Side-chain swaps in a minibinder against bile acid 7alpha-dehydratase

The binder covers a mixed surface on bile acid 7alpha-dehydratase from Clostridium scindens. Strands supply nonpolar and aromatic side chains with charged ones among them, neighbouring helices add more aromatic rings, and a loop presents a tyrosine between two lysines.

Target sequence: MTLEERVEALEKELQEMKDIEAIKELKGKYFRCLDGKMWDELETTLSPNIVTSYSNGKLVFHSPKEVTDYLKSSMPKEEISMHMGHTPEITIDSETTATGRWYLEDRLIFTDGKYKDVGINGGAFYTDKYEKIDGQWYILETGYVRIYEEHFMRDPKIHITMNMHK

The binder is a helical miniprotein of 71 residues.

Starting sequence: SEEYLNKLLRLLNGEEPKDLEDLRILFEGAHYFYDRLMAGELTEDAPDPVIRQIVKKSMEFFDDLKRRRAV

Structure prediction before any mutation:
């Protein structure tokens, strides 16, 4: 292996490490914006070529705006949510494509409406596809399979003393 | 009881819960009928029209709740 070939291999490895860290930040930004209900910023994490489905394939979306409009309508201000991604397994498939697997841990609390005082805890496995456009990574596909989910009426002695959406 | 089932159906149809007991009736009632339907112990074409509506509305209630956590 020539010196030139070694430098090229090291540059490729370095770029892949940078891409992996950028994708971790991308997914973190996605969840932060979702839970913070920062819909315009959330839209910037999604590829213009996004194709994703919800409700076991019954709802399929083909643009960032369609996805964010759906999420906004599904997660109104009376829903407090925390979606936390953990232990990513990220593969760089090419200079512009990648695949990620994540654990999801989520907690939801409803403060008003027909689900008032309901809580949800659960976990899931995410499988995501990412693409790089003009040096920037985006979510191209995202989907998950639930591991478990539990619903409960919150104990009336448990008070919410802070709610960022109120 | 018939009074309980009629109250559950009104709550499922959007009547505003007045207190914690109404919220409990709605939540527990919707899950009870949904669980029985999924287990095959009830059907969507139940002969009692009140039960039939409760089953339909409980399905909608639980399916909508599941959408609230989809990401």
């Amino acid at each position: 292996m020539t010196l030139e070939e070694r430098v090229e291999a090291l540059e490729k490895e370095l770029q892949e490490m940078k891409d992996i860290e950028a994708i971790k930040e991308l997914k973190g930004k996605y969840f932060r914006c979702l839970d913070g209900k920062m819909w315009d910023e959330l839209e910037t994490t999604l590829s213009p070529n996004i194709v994703t489905s919800y409700s076991n394939g019954k709802l399929v979306f083909h643009s960032p705006k369609e996805v964010t409009d759906y999420l906004k309508s599904s997660m109104p201000k009376e829903e407090i949510s925390m979606h936390m991604g953990h232990t990513p397994e990220i593969t760089i498939d090419s200079e512009t494509t990648a695949t990620g697997r994540w654990y999801l841990e989520d907690r939801l609390i409803f403060t008003d409406g027909k689900y008032k005082d309901v809580g949800i805890n659960g976990g899931a496995f995410y499988t995501d596809k990412y693409e790089k456009i003009d040096g920037q990574w985006y979510i191209l596909e995202t989907g998950y399979v639930r591991i478990y989910e539990e619903h409960f009426m919150r104990d009336p002695k448990i008070h919410i003393t802070m709610n960022m959406h109120k | 009881s018939e009074e309980y089932l009629n109250k559950l159906l009104r709550l499922l149809n959007g009547e505003e819960p007045k207190d914690l007991e109404d919220l409990r009736i709605l939540f527990e009632g919707a899950h009870y009928f949904y669980d029985r339907l999924m287990a095959g112990e009830l059907t969507e074409d139940a002969p009692d029209p009140v039960i039939r509506q409760i089953v339909k509305k409980s399905m909608e209630f639980f399916d909508d709740l599941k959408r609230r956590r989809a990401v």

All structures here are computed rather than measured, as is every verdict on whether a swap helps binding, harms it or leaves it alone. Each round alters the best design so far and is compared with it, and swaps carry forward only when the variant ranks higher. Target residues are always identified as such, and all others belong to the binder.

1. What does F62->H/R68->T, in helix 3, do to the starting design? Result: The variant ranks lower. H62 rests against target H151 as the phenylalanine did. R68 lies along target F110 and Y115, whereas T68 reaches only the first of these rings, and L65 loses its backbone hydrogen bond to target Y115. The long stem of arginine may cover this aromatic patch better than threonine can, although either swap could be responsible.

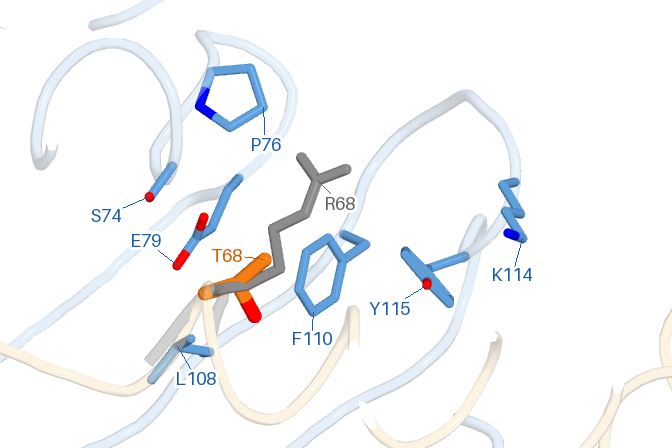
R68->T near target F110 and Y115, with the old side chain in gray, the new one in orange and target residues in blue. Each close-up shows one of several predicted models, with close polar atoms joined by dashes; the text counts only contacts that most of the models share.

2. How does the design fare with H31->E/D64->Y? Result: Predicted binding is greatly reduced. Beforehand, H31 in helix 2 grazes target H151, while D64 in helix 3 forms a salt bridge with target K114 and a hydrogen bond to target Y115. Tyrosine cannot supply that charge pairing. However, the variant cannot be placed reliably on the target, so there are no new contacts to explain the drop.

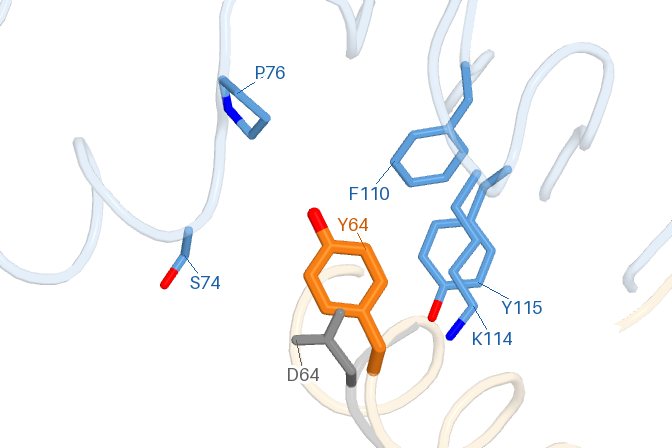
D64->Y beside target K114 and Y115.

3. What follows from placing tyrosines in helices 2 and 3 with L26->Y/F61->Y? Result: Predicted binding is improved, and this becomes the best design so far. L26 only brushes target K114, but Y26 lies against both target K114 and Y115, and P17 also gains contact with that lysine. Y61 stays on target Y115, though without the earlier backbone hydrogen bond. Broader coverage of the loop may explain the gain, which cannot be assigned to either tyrosine alone.

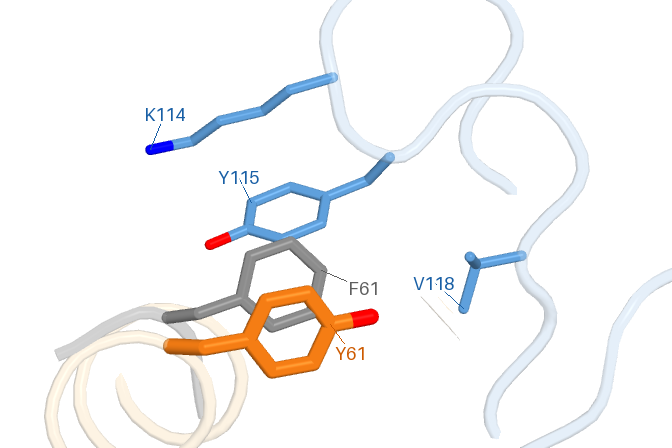
F61->Y with target K114, Y115 and V118.

4. Does L23->E/L65->Y change the ranking? Result: It ranks far lower. In helix 2, L23 leans on target K116, whereas E23 puts a negative charge near target D117, a likely repulsion. In helix 3, Y65 retains the leucine's contacts with target F110, Y115 and H151 and adds target V118 and I120. More contact need not mean a better fit: Y26 loses target Y115 and R69 loses target L108, perhaps because the larger ring shifts the binder.

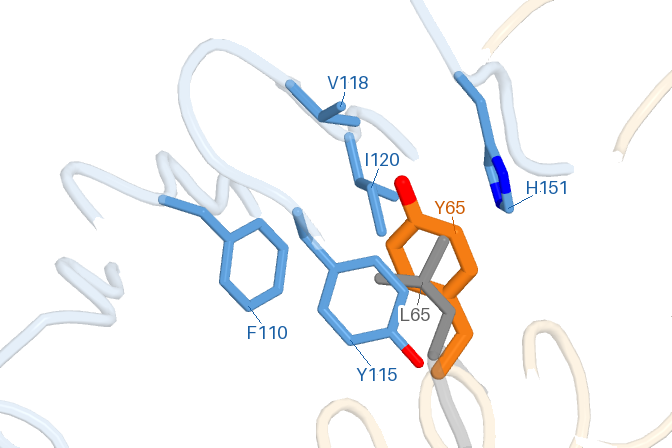
L65->Y among target F110, Y115, V118, I120 and H151.

5. What is the effect of introducing serines through N13->S/R69->S? Result: Predicted binding is essentially unchanged, and neither swap is kept. Position 13, in helix 1, has no lasting contact in either form. R69, at the end of helix 3, makes a salt bridge with target E149 but also sits near the positive target R146. S69 hydrogen-bonds to that glutamate and still touches target L108. Losing an attraction and a repulsion together may roughly cancel out.

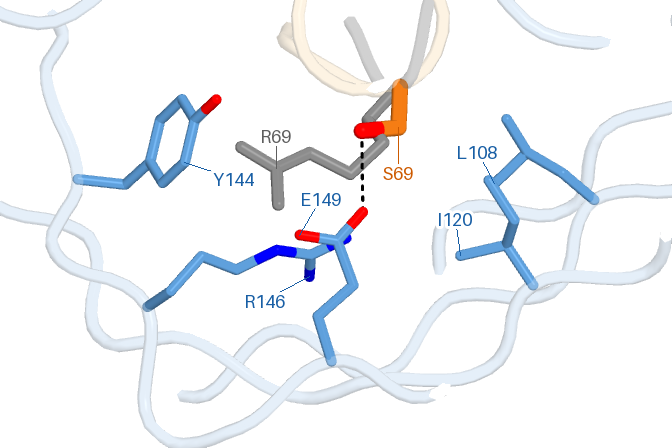
R69->S near target L108, R146 and E149.

6. Where does E16->N/R68->L rank? Result: Lower than the best design so far. Loop residue 16 gives up a faint contact with target G113. L68 still meets target F110 and Y115 and adds target S74, while P17 parts from target K114 and V71 from target Y144. Since leucine preserves the aromatic contacts, arginine's charge or reach may matter too, but the paired swap leaves this uncertain.

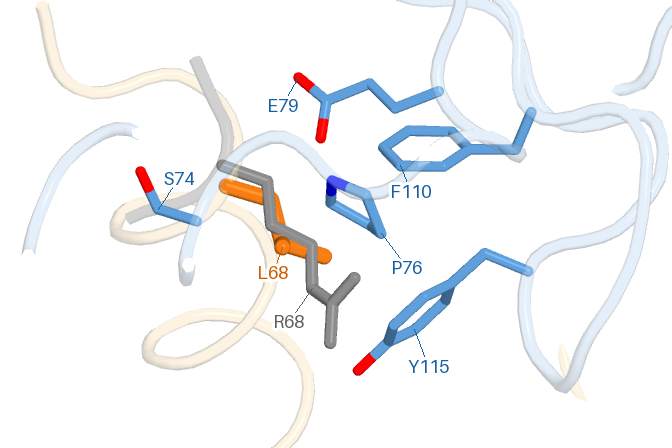
R68->L with target S74, F110 and Y115.

7. What happens with H31->Y/R69->S? Result: This variant is expected to be a weaker binder. In the best design so far, H31 touches and hydrogen-bonds to target H151, and Y31 does likewise. S69 keeps only target L108, without the hydrogen bond seen in round 5, and P17, L23 and Y26 all lose contacts along the target loop. Serine was tolerated in that earlier round, so suspicion falls on the bulkier residue at 31.

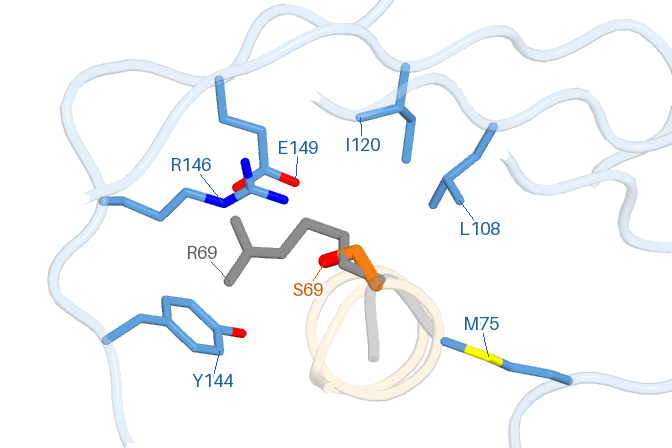
R69->S amid target L108, I120, R146 and E149.

8. How does helix 3 respond to V50->K/R67->F? Result: The ranking is about level, so the swaps are set aside. Neither residue at 50 engages the target consistently. R67 skims target Y70 and S74, while F67 settles against both and against target S73. Meanwhile R68 loses target Y115, which may offset whatever the ring gains on the target helix.

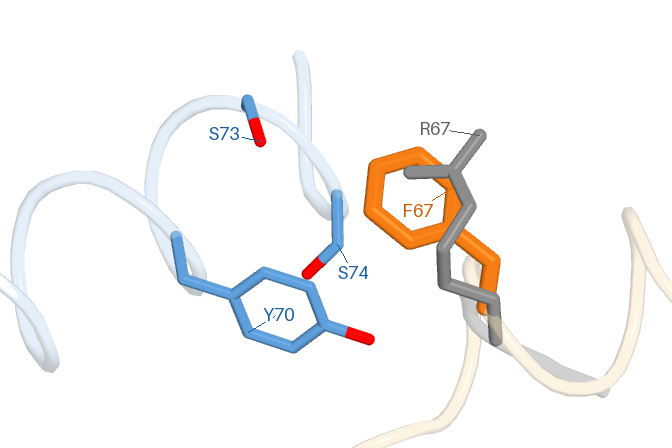
R67->F alongside target Y70, S73 and S74.

9. What comes of Y61->F/V71->I? Result: Predicted binding is reduced. F61 stays against target Y115 and regains its backbone hydrogen bond, but contacts from P17 and Y26 to target K114, and from L23 to target K116, are lost or rearranged. At the binder's tail, I71 trades target Y144 for target Y54, V67 and T142. Either the missing hydroxyl or the repositioned, larger terminal residue could account for the decline.

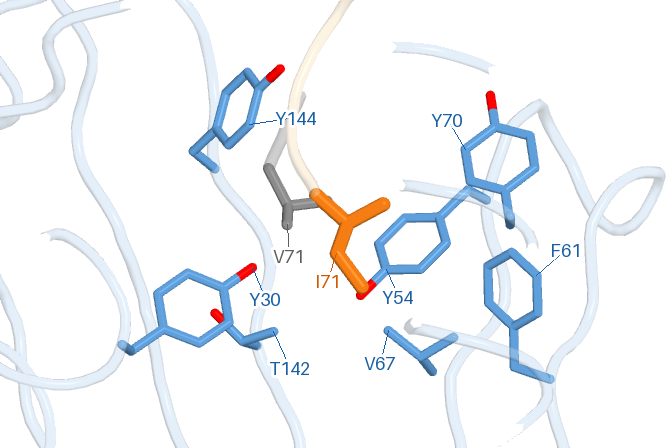
V71->I with target Y30, Y54, V67, T142 and Y144.

10. How does Y26->L/H31->Y, both in helix 2, compare? Result: It ranks lower. L26 makes only glancing contact with target K114, where the tyrosine covered target K114 and Y115. This time Y31 also loses hold of target H151, hydrogen bond included. Taken with round 7, this suggests that tyrosine is a poor substitute for the compact histidine, although reduced loop coverage may contribute.

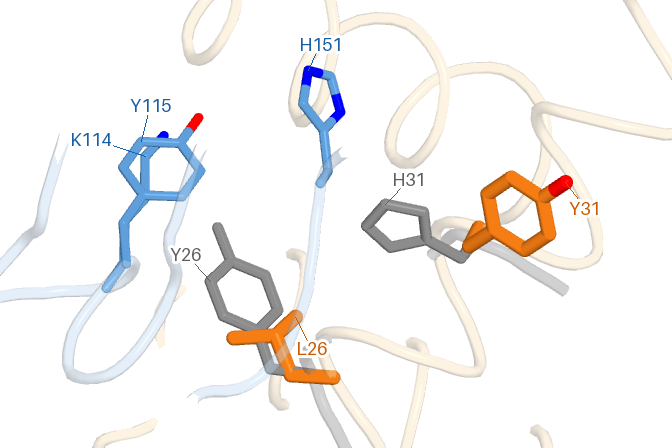
Y26->L/H31->Y with target K114, Y115 and H151.

11. What does K66->H/R69->A do near the end of helix 3? Result: A stronger binder is expected, and both swaps carry forward. K66 has no regular partner, but H66 hydrogen-bonds to target E149. A69 fits against target L108 and I120 and makes a backbone hydrogen bond to target H83. Plausibly, alanine relieves the repulsion from target R146 and lets the backbone settle in, while histidine engages the glutamate that arginine leaves behind.

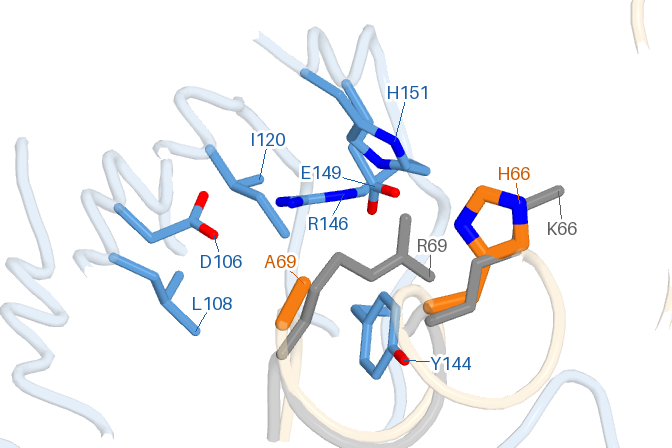
K66->H/R69->A near target L108, I120, R146 and E149.

12. Does Y26->L/H66->Q make a difference? Result: Predicted binding stays about the same, and the design from round 11 is retained. L26 holds on to target K114 but not target Y115, and Q66 has only a light touch on target E149 in place of a hydrogen bond. Neither old contact appears essential, though a new salt bridge from D63 to target K58 may compensate.

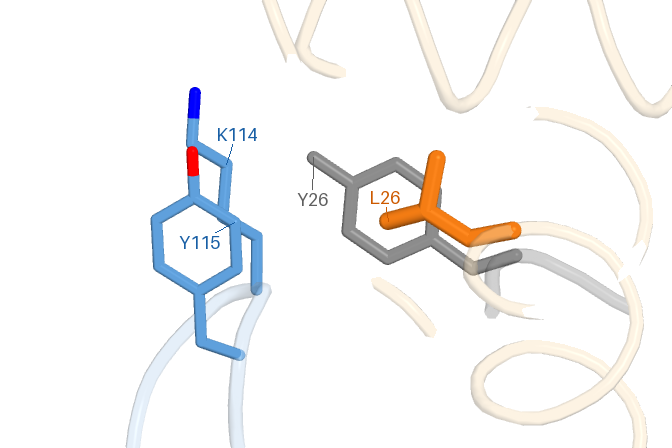
Y26->L beside target K114 and Y115.

13. And what of L20->E/Y26->L? Result: It ranks slightly higher and becomes the best design so far. E20, in helix 2, rests on target P156 just as the leucine did. L26 again keeps target K114 and gives up target Y115. Elsewhere H66 sits more closely against target E149, and D64 loses its salt bridge to target K114. These contacts do not clearly explain the small gain.

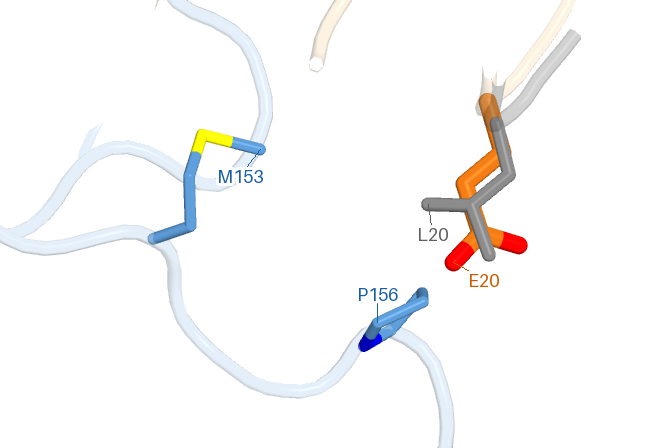
L20->E near target M153 and P156.

14. How do the adjacent helix 3 swaps F62->V/D63->E fare? Result: Predicted binding improves, and the pair is kept. V62 scarcely reaches target H151, which the phenylalanine lay against, and neither acid at 63 has a steady partner. H66 lets go of target E149, while V71 gains a backbone hydrogen bond to target Y54. Less bulk at 62 might allow the tail to seat differently, but the swapped residues show no direct gain.

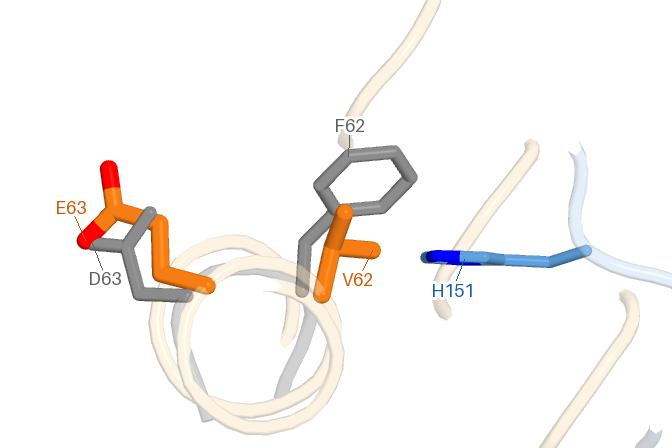
F62->V/D63->E with target H151.

15. What is the outcome of H31->L/A69->V? Result: The design is expected to bind more weakly. Leucine has no side-chain hydrogen-bonding group, and position 31 loses target H151 altogether. V69 retains target L108 and I120 and the backbone hydrogen bond to target H83, but not the one alanine now makes to target Y144. R68 also loses a salt bridge with target E79. Both the missing histidine and crowding by the branched valine are plausible causes.

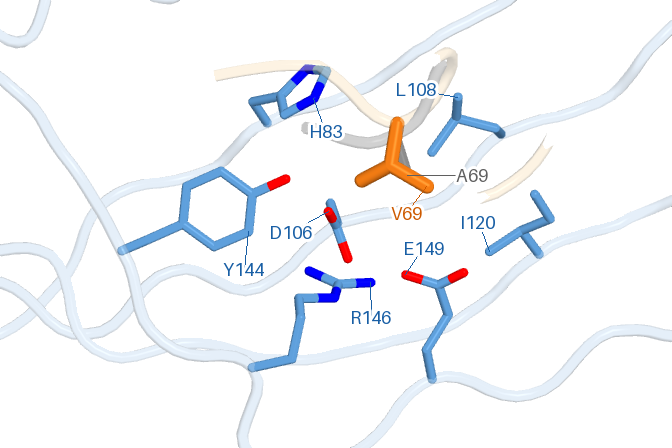
A69->V among target H83, L108, I120 and Y144.

16. What if the tail gains hydroxyl groups through A70->S/V71->T? Result: There is no appreciable change in rank, and the swaps are not adopted. S70 reproduces alanine's contact and backbone hydrogen bond with target Y144. V71 nestles against target L34, M75 and H83, with backbone hydrogen bonds to target Y30, Y54 and Y126, whereas T71 touches only target L71. The contacts do not explain why so large a rearrangement costs so little.

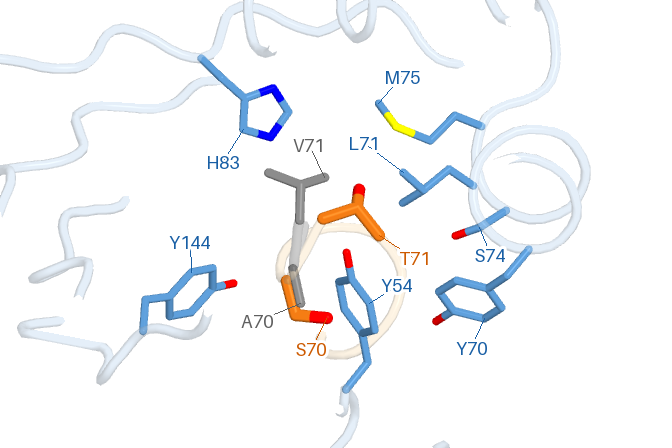
A70->S/V71->T with target Y54, L71, M75, H83 and Y144.

17. Where does H31->S/V62->L leave the design? Result: Far lower in the ranking. S31 loses the histidine's contact and hydrogen bond with target H151, and L62, like valine, only grazes that residue. A69 also loses target L108, and V71 its backbone hydrogen bond to target Y30. Serine is probably too short to replace histidine, in keeping with the other losses involving position 31, though leucine may add to the damage.

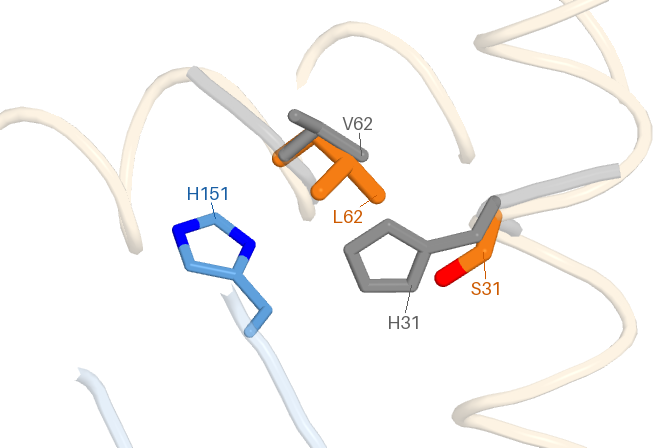
H31->S/V62->L around target H151.

18. How does F27->M/V71->Y affect the interface? Result: Predicted binding falls. In helix 2, M27 keeps target H151, F152 and M153 but misses target V118, which the phenylalanine ring also covers. Y71 meets target Y54, Y70, L71 and M75 and hydrogen-bonds to target S74, but leaves target L34 and H83. A flexible chain may cover the strands less well than a flat ring, or the bulky tail may displace A69, which loses target L108.

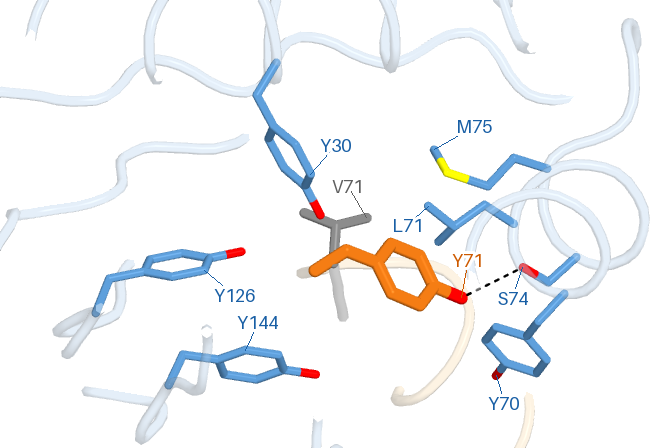
V71->Y with target Y30, Y70, L71, S74, M75 and Y126.

19. What does L23->A/K57->F bring? Result: It probably ranks lower, and is not carried forward. A23 no longer reaches target K116 and only brushes target M153, while position 57 in helix 3 has no sustained contact as either residue. Y61 and V71 lose backbone hydrogen bonds to target Y115 and Y54, respectively. Leucine's length may be useful for lying along the nonpolar stem of the target lysine.

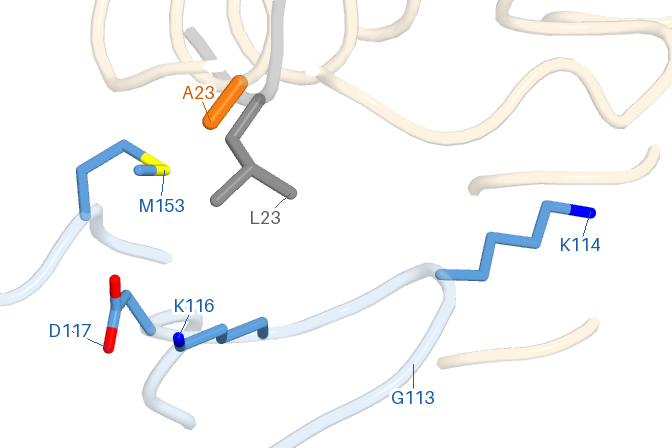
L23->A near target K116, D117 and M153.

The best design overall comes from round 14. It differs from the start by L20->E/F61->Y/F62->V/D63->E/K66->H/R69->A, with position 26 back at leucine. It ranks far higher than the start, and its interface is predicted with confidence.

Final sequence: SEEYLNKLLRLLNGEEPKDEEDLRILFEGAHYFYDRLMAGELTEDAPDPVIRQIVKKSMEYVEDLHRRAAV

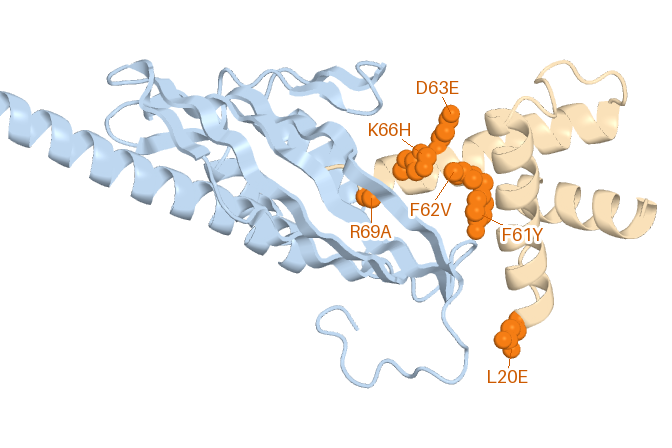
The whole final complex, with the target in pale blue, the binder in pale orange and side chains that differ from the start as orange spheres.

What does this target want from a binder? Because the swaps come in pairs, preferences at single positions are inferences. On helix 2, the predictions favor leucine at 23 against target K116, phenylalanine at 27 across target V118 and H151 to M153, and especially histidine at 31 to hydrogen-bond with target H151. Every variant that replaces this histidine ranks lower. Position 26 accepts leucine or tyrosine.

On helix 3, the predictions favor surrounding target Y115 with an aromatic Y61, a hydrogen-bonding D64, a nonpolar L65 and a long, positive R68, which also pairs with target E79. Valine at 62 and alanine at 69 each belong to an improving pair, and the small A69, A70 and V71 bring backbone hydrogen bonds to target H83, Y144, Y30, Y54 and Y126. The predictions argue against an acid at 23 near target D117, tyrosine at 64 or 65, a shorter uncharged residue at 68, and side chains larger than valine at 71.